# Tuning a helical minibinder against a Paenibacillus STAS/SEC14 protein

The target, a STAS/SEC14 domain-containing protein from Paenibacillus: MSTANVLDKQKRIIEIKWIGLPKPEEVDRLTERVLLLRSEFSSPTFKVLVDMRESLVFSKESQARLVEHQRQLRDSGMSHAAIITQKALTTMQLKRSAREAGNDTESHFENADEALGFLQSQA

The starting minibinder, 65 residues long: MREEELEDMSAQDYLDMLSEEQLKELVAEYSEKAKGMSEEEKEALLFGPEGSREFKRSVYRILQQ

Backbone model:
Amino acid sequence: MSTANVLDKQKRIIEIKWIGLPKPEEVDRLTERVLLLRSEFSSPTFKVLVDMRESLVFSKESQARLVEHQRQLRDSGMSHAAIITQKALTTMQLKRSAREAGNDTESHFENADEALGFLQSQA
Amino acid sequence: MREEELEDMSAQDYLDMLSEEQLKELVAEYSEKAKGMSEEEKEALLFGPEGSREFKRSVYRILQQ
């Protein structure tokens, strides 16, 4: 089951872990969860660490919801997203979804510590 | 323009036809293919005209197993 939690309240980092083959309704629930967590921050912006290491790909239906997920997060102040994955197919699918969503906040990493360090260095 | 050249969405439709085990095989195959490639080469691998055709052939082959 995919999860979202506050990873660092002071630096306003939310962690999203996508697991397996997320269904469309799971994507929507994670969106609502992230927006709820984000509402606890007083700042206009927040950052997201996206762990893709335990997911494969998104179905067409789930990818459509993921595009909307990305739009809603951006509209709510997502300034930076750091994506962790070593899978080429997953990386390219995510990059395509980001282009479709008009989401220019993503940076991709194979190393989790590097991804987190990147987010911690941003304002 | 041919419908096949618009097949990025159709390639996604093909992914939906695969089982989880078949997707693991496809993901592993593409990770191997992408070794040593630049980001531009990886994009061409999946979304270029020739890459899109090869992707569908790979999905088709896996479906026949």

The site combined loop residues of the target (Gly20, Leu21, Leu56 to Ser59, Lys87) with helical stretches running from Lys60 to Gln63 and from Ala88 to Arg99. It offered greasy side chains such as Val57, Leu89 and Met92, along with the positive charges of Lys60, Lys95, Arg96 and Arg99.

Every structure and outcome here came from computation, with no experimental confirmation. Each trial mutated the best design so far, called the reference, and was compared with it. Mutations always refer to the binder.

## Trial 1: Gln12Lys/Asp13Glu/Leu26Gly/Glu39Phe

Against the starting design, this variant lost by a wide margin in predicted binding. It could not be placed reliably, so only the old contacts offered clues. Gln12Lys put a positive charge where the binder had met the target's Lys60, and Asp13Glu lengthened that lysine's salt-bridge partner. Leu26Gly removed a side chain resting on target Leu89, while Glu39Phe gave up a salt bridge to Lys95.

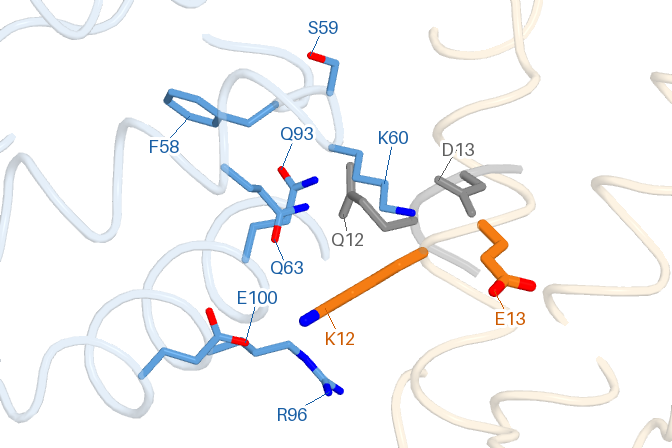
Gln12Lys and Asp13Glu near target Phe58, Lys60 and Gln93, with old side chains in gray, new ones in orange and target residues in blue. Dashes in these pictures mark polar contacts in a single prediction; only those that persist from model to model count as bonds in the text.

## Trial 2: Gln12Asn/Asp16Glu/Glu39Arg/Phe55Leu

These mutations were expected to lower affinity sharply, and no dependable complex emerged. Gln12Asn and Asp16Glu altered side-chain length near the target's Lys60, and Phe55Leu shrank a residue touching Leu89. Glu39Arg reversed the charge facing target Lys95, a plausible source of repulsion, though it was not tested alone.

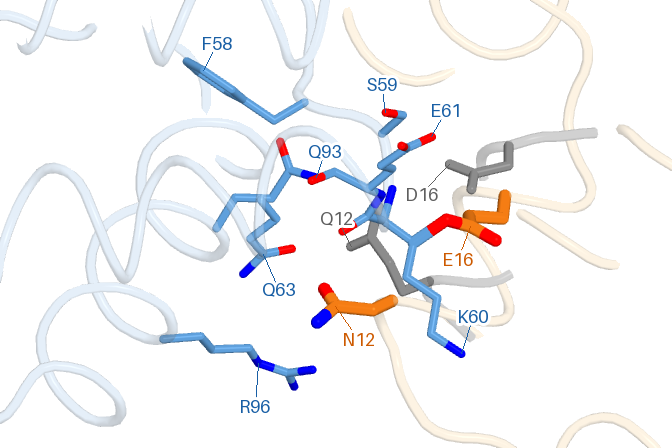
Gln12Asn and Asp16Glu near target Phe58, Ser59, Lys60 and Glu61.

## Trial 3: Leu15Phe/Ser31Glu

The Leu15Phe/Ser31Glu variant was predicted to bind much more strongly and became the reference. Leu15, in the binder's second helix, had only grazed target Gln93, whereas the larger phenylalanine lay against Val57 and Leu89. In the third helix, Glu31 replaced a serine's marginal contacts with a hydrogen bond to the backbone of target Ala88. Both side chains seemed to supply missing reach, but their contributions could not be separated.

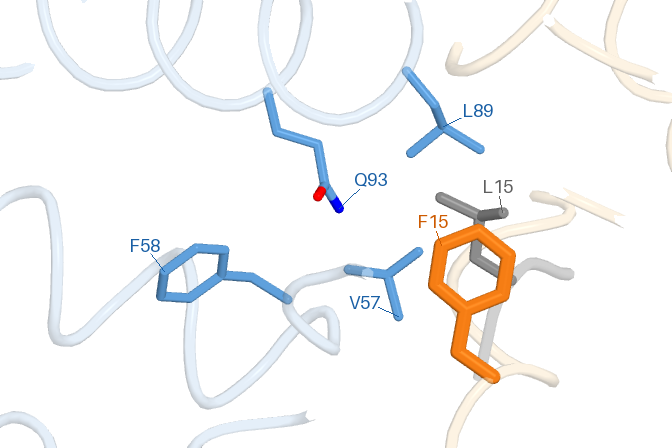
Leu15Phe among target Val57, Phe58, Leu89 and Gln93.

## Trial 4: Phe15Ile/Glu43Gln

In modelled binding, the reference had a large advantage over this pair, whose placement was uncertain. Isoleucine is hydrophobic but shorter than phenylalanine, and may not have spanned the target's Val57 and Leu89. Glu43Gln, in the fourth helix, also neutralized the binder's partner for Arg96 and Arg99.

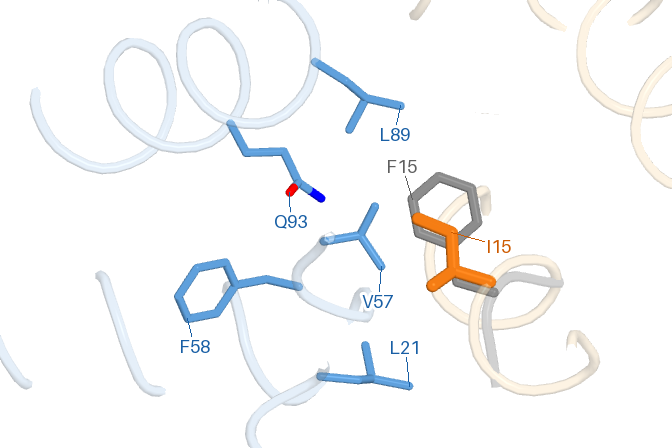
Phe15Ile near target Val57 and Leu89, with the variant laid onto the reference pose.

## Trial 5: Phe15Tyr/Glu20Phe/Glu39Gly/Phe47Trp

This set was expected to cut affinity heavily and yielded no trustworthy pose. Phe15Tyr added a hydroxyl at a greasy contact, and Phe47Trp enlarged a ring that had rested on the target's Gln63 and Arg96. Glu39Gly removed the salt bridge to Lys95, while Glu20Phe added bulk near Leu56. Any of them could have contributed.

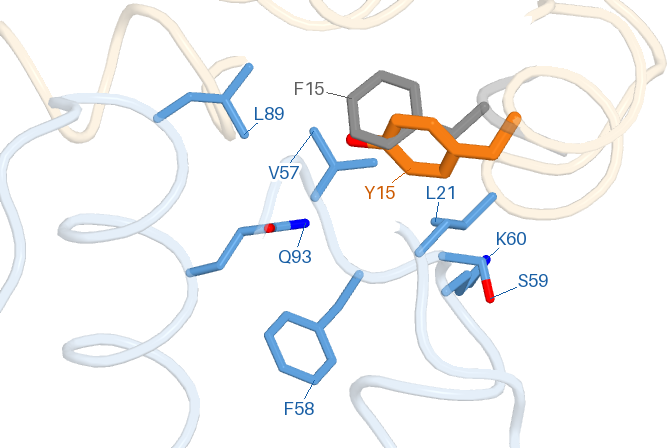
Phe15Tyr near target Val57 and Leu89, superimposed on the reference pose.

## Trial 6: Asp13Gln/Tyr30Phe/Glu31Val/Ala34Val

Computed binding was far weaker for this variant, which had no convincing position on the target. Asp13Gln removed the charge paired with target Lys60. The other mutations made the surface facing Ala88 greasier, and Val31 could not offer the side-chain hydrogen bond that Glu31 had made. Losing these polar links may have outweighed any extra packing.

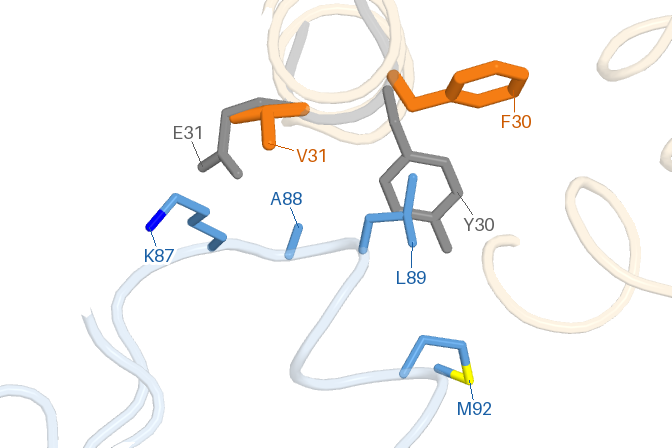
Glu31Val and Tyr30Phe near target Lys87, Ala88 and Leu89, overlaid on the reference pose.

## Trial 7: Asp16Asn/Glu43Ile

Predicted binding strongly favored the reference over this pair. Asp16 had only brushed the target's Ser59, while Glu43 had touched Met92 and paired with Arg96 and Arg99. Both mutations removed negative charge, and isoleucine's early branch is less comfortable in a helix. With no reliable pose, the cause stayed open.

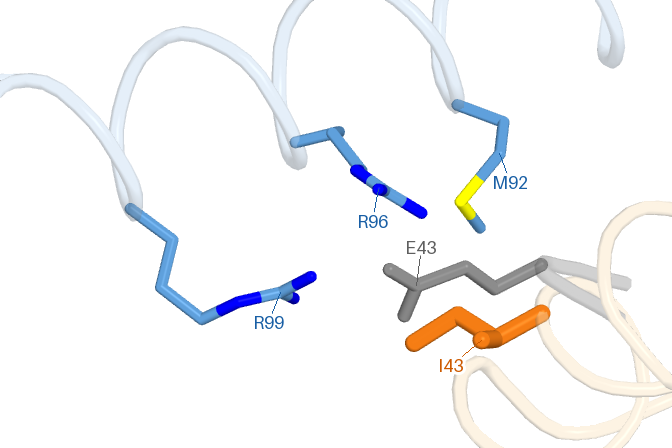
Glu43Ile near target Met92, Arg96 and Arg99, shown on the reference pose.

## Trial 8: Ala11Leu/Asp16Glu/Leu23Ala/Lys42Gln

These mutations were expected to raise affinity, and all were carried forward. Where Asp16 had skimmed target Ser59, the longer Glu16 hydrogen-bonded to the backbone of Lys60 and Glu61. Ala23 gave up leucine's packing on Leu56 and Val57, while the binder's Val27 and Glu31 gained contacts along the target's Lys87 to Leu89 stretch, perhaps because the helix could settle closer. Gln42 stayed at the fringe near Met92, and position 11 made no lasting contact before or after. No single mutation could be credited.

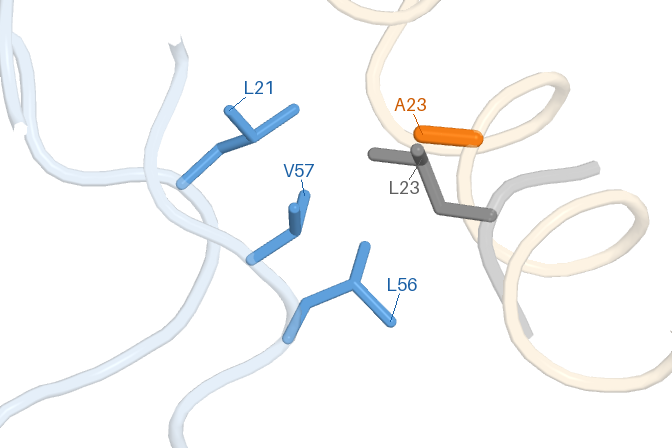
Leu23Ala beside target Leu21, Leu56 and Val57.

## Trial 9: Glu43Leu

The Glu43Leu variant was predicted to bind on par with the reference, which stayed in place. Leucine kept the contact with the target's Met92 but lost the salt bridges to Arg96 and Arg99. Exposed salt bridges often yield little once the cost of shedding water is paid, which may explain the tie. It also suggested that losing this charge was not enough to account for trials 4 and 7.

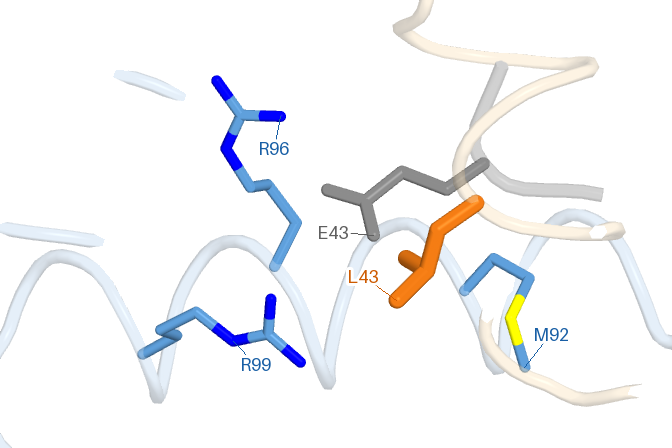
Glu43Leu beside target Met92, Arg96 and Arg99.

## Trial 10: Lys24Arg/Gln42Phe/Glu43Gln/Leu46Met

Set against the reference, this variant fell far behind in modelled binding and lacked a credible pose. Lys24Arg changed the side chain lying on the target's Leu56. The rest reshaped the fourth helix opposite Met92, adding a ring, removing a charge and replacing the leucine that also touched Leu89. Their effects could not be untangled.

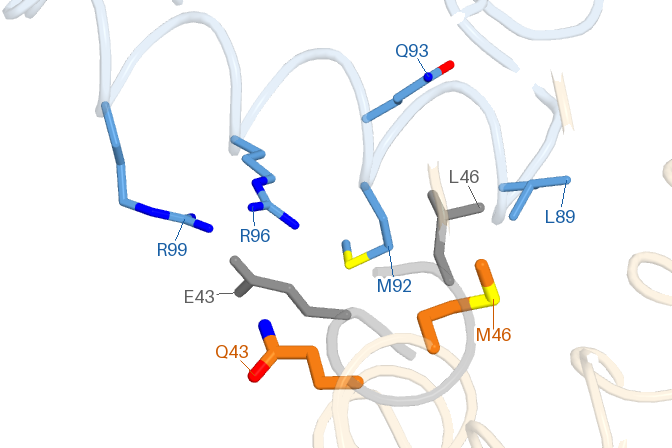
Glu43Gln and Leu46Met near target Leu89, Met92, Arg96 and Arg99.

## Trial 11: Gln12Asn

Gln12Asn alone was expected to raise affinity, and it joined the reference. Glutamine had hydrogen-bonded to the target's Gln63 and Phe58 backbone while leaning on Ser59 and Lys60. Asparagine kept only the Gln63 bond and added one to Gln93, so the shorter amide seemed better spaced to link those glutamines. Both Gln12Asn and Asp16Glu had now appeared in improved designs, casting suspicion on Glu39Arg or Phe55Leu in trial 2.

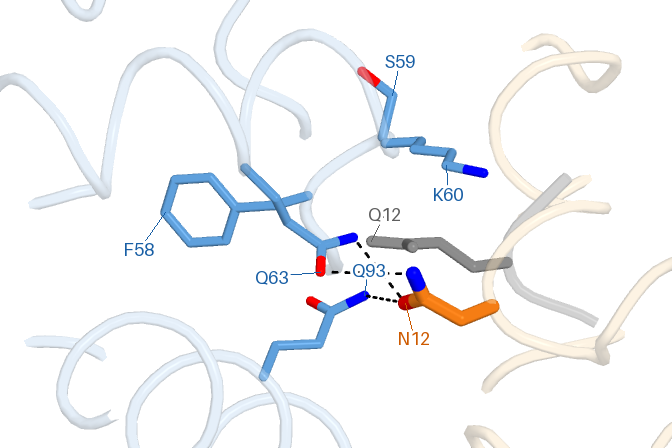
Gln12Asn among target Phe58, Lys60, Gln63 and Gln93.

## Trial 12: Phe15Gly

The Phe15Gly variant was computed to bind far more weakly. Without the ring, packing on the target's Val57 and Leu89 vanished, leaving faint contact with Leu21 and Ser59. The binder's Tyr14 picked up contacts nearby, but Asn12 lost its hydrogen bonds and Asp13 its salt bridge. Phe15 apparently held its polar neighbors in position, and glycine may also have loosened the helix.

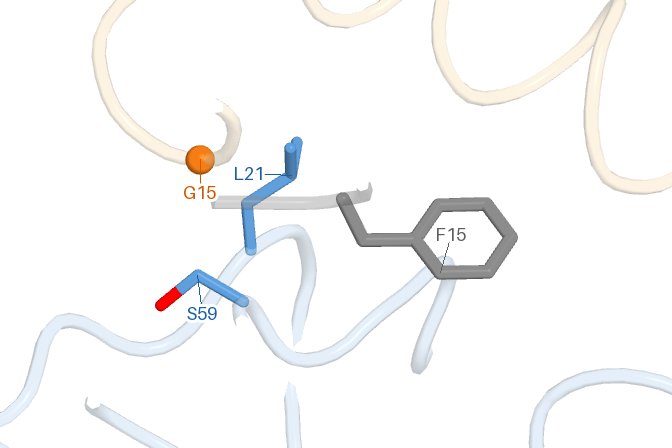
Phe15Gly near target Leu21 and Ser59, with the earlier binder laid onto the new pose.

## Trial 13: Phe15Tyr/Lys24Tyr/Glu31Arg/Glu43Lys

The reference held a wide lead in predicted binding over this combination, whose docking was unresolved. Tyrosines replaced residues that had packed on the target's Val57 and Leu56. Arg31 put positive charge near target Lys87 and discarded the glutamate that had bonded to the Ala88 and Leu89 backbone. Lys43 faced Arg96 and Arg99, so repulsion was plausible in both places.

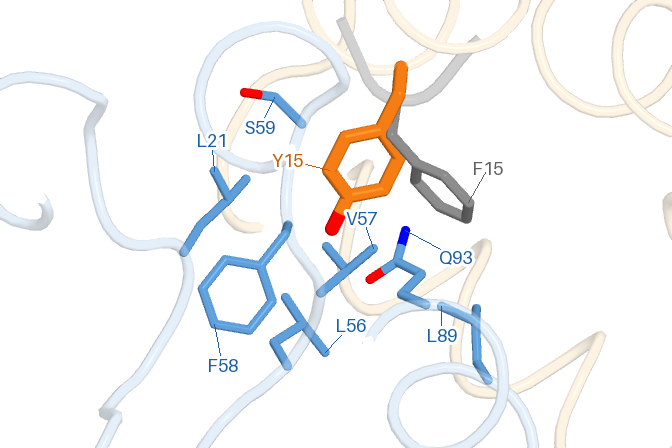
Phe15Tyr near target Leu56, Val57 and Leu89, placed on the reference pose.

## Trial 14: Leu46Met

Leu46Met was expected to lower affinity substantially. Methionine kept leucine's contact with the target's Leu89 and even added Met92, so the local contacts did not explain the result. Elsewhere, binder Asn12 lost its bond to Gln93 and Val27 its contact with Lys87, hinting that the longer, more flexible side chain disturbed the wider fit.

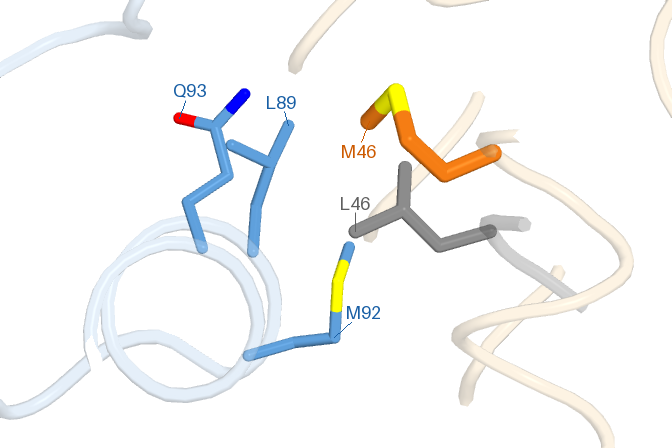
Leu46Met beside target Leu89, Met92 and Gln93.

## Trial 15: Tyr30Met

The Tyr30Met variant showed much weaker modelled binding. Tyrosine had covered the target's Ala88 and Leu89, but methionine held only Leu89, and the binder shifted. Although new contacts formed, the hydrogen bonds from Asn12 and the salt bridge from Asp13 were lost. The broad, rigid ring probably helped set the binder's orientation.

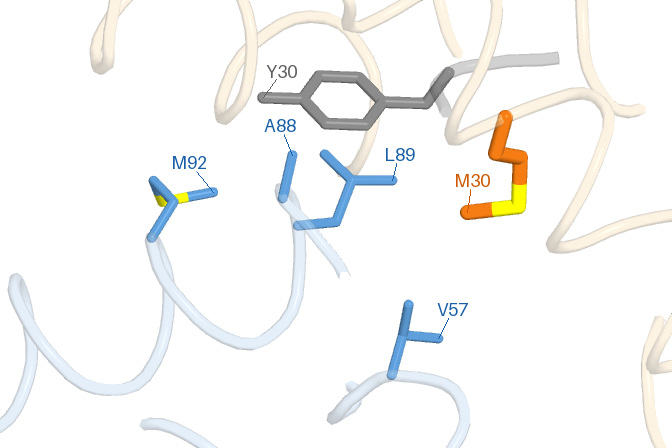
Tyr30Met near target Val57, Ala88, Leu89 and Met92.

## Trial 16: Lys24Glu

Between Lys24Glu and the reference, predicted binding favored the reference by far. Both side chains packed on the target's Leu56, which left the loss without a clear local explanation. However, binder Glu16 lost its backbone hydrogen bonds and Asn12 its link to Gln93. The charge reversal may have unsettled an already acidic part of the binder.

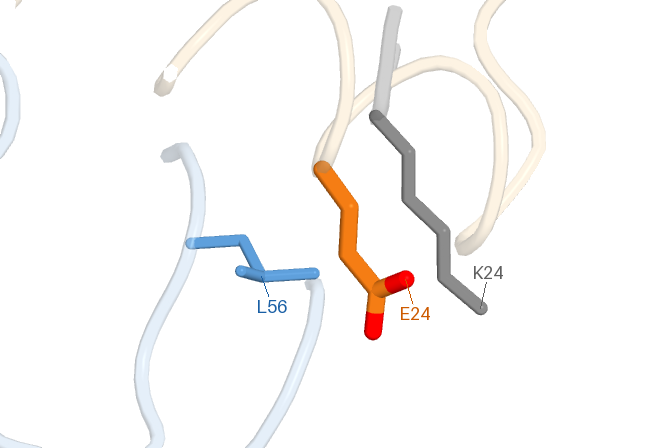
Lys24Glu beside target Leu56.

## Trial 17: Phe15Asp

Phe15Asp was expected to reduce affinity greatly. Short and charged, aspartate was a poor match for the target's Val57 and Leu89, and it made no persistent contact. Binder Glu16 also lost its backbone bonds, and Val27 came away from Val57. As with glycine, removing the ring appeared to cost contacts well beyond its own.

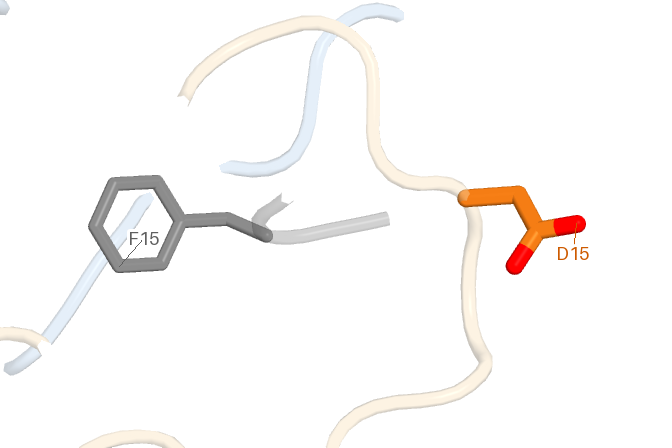
Phe15Asp, with the earlier binder laid onto the new pose and no target residue near enough to draw.

## Trial 18: Asn12Val/Val27Asn/Glu43Lys/Phe47Leu

This variant was predicted to bind far more weakly and could not be positioned with confidence. Val12 could not hydrogen-bond to the target's glutamines, and Asn27 introduced a polar group where valine had nestled among Leu56, Val57, Lys87 and Leu89. Lys43 again faced arginines, while Phe47Leu removed the ring resting on Arg96. None was isolated as the cause.

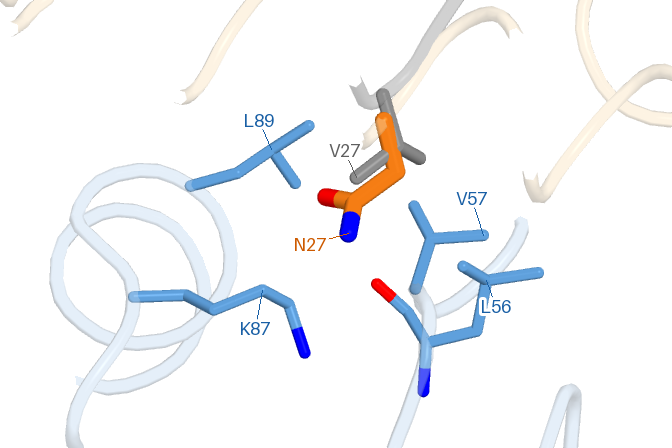
Val27Asn among target Leu56, Val57, Lys87 and Leu89, mapped onto the reference pose.

## The final design

The best design came from trial 11 and carried Ala11Leu/Gln12Asn/Leu15Phe/Asp16Glu/Leu23Ala/Ser31Glu/Lys42Gln. It was predicted to bind far better than the start, with a confidently modelled interface.

Its sequence: MREEELEDMSLNDYFEMLSEEQAKELVAEYEEKAKGMSEEEQEALLFGPEGSREFKRSVYRILQQ

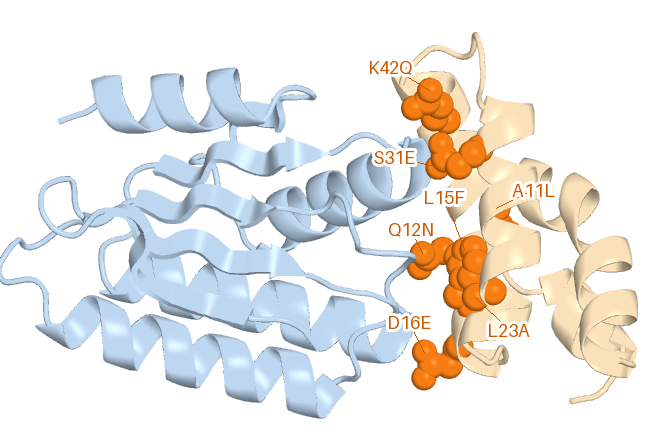
The final complex, with the target in pale blue, the binder in pale orange and side chains that differ from the start as orange spheres.

## What this target wants from a binder

The predictions favored a close hydrophobic fit over the target's Val57, Ala88 and Leu89, carried by binder Phe15, Val27, Tyr30 and Leu46. Single mutations supported a large ring at 15 over glycine or aspartate, tyrosine over methionine at 30, and leucine over methionine at 46. They also favored lysine over glutamate at 24, beside target Leu56.

Around that core, the models preferred polar side chains of suitable length. The clearest case was Asn12, linking the target's Gln63 and Gln93. Glu16 and Glu31 reached the target backbone, although each arrived with other mutations.

Binder Asp13, Glu39 and Glu43 complemented the target's Lys60, Lys95 and the Arg96/Arg99 pair, respectively. The charge at 43 appeared optional, since leucine did about as well, and positions 13 and 39 were never tested alone.

Above all, the predictions argued against stripping away the rings at 15 and 30. More tentatively, since the evidence came only from combined mutations, they discouraged a polar residue at 27 and positive charges facing the target's lysines and arginines.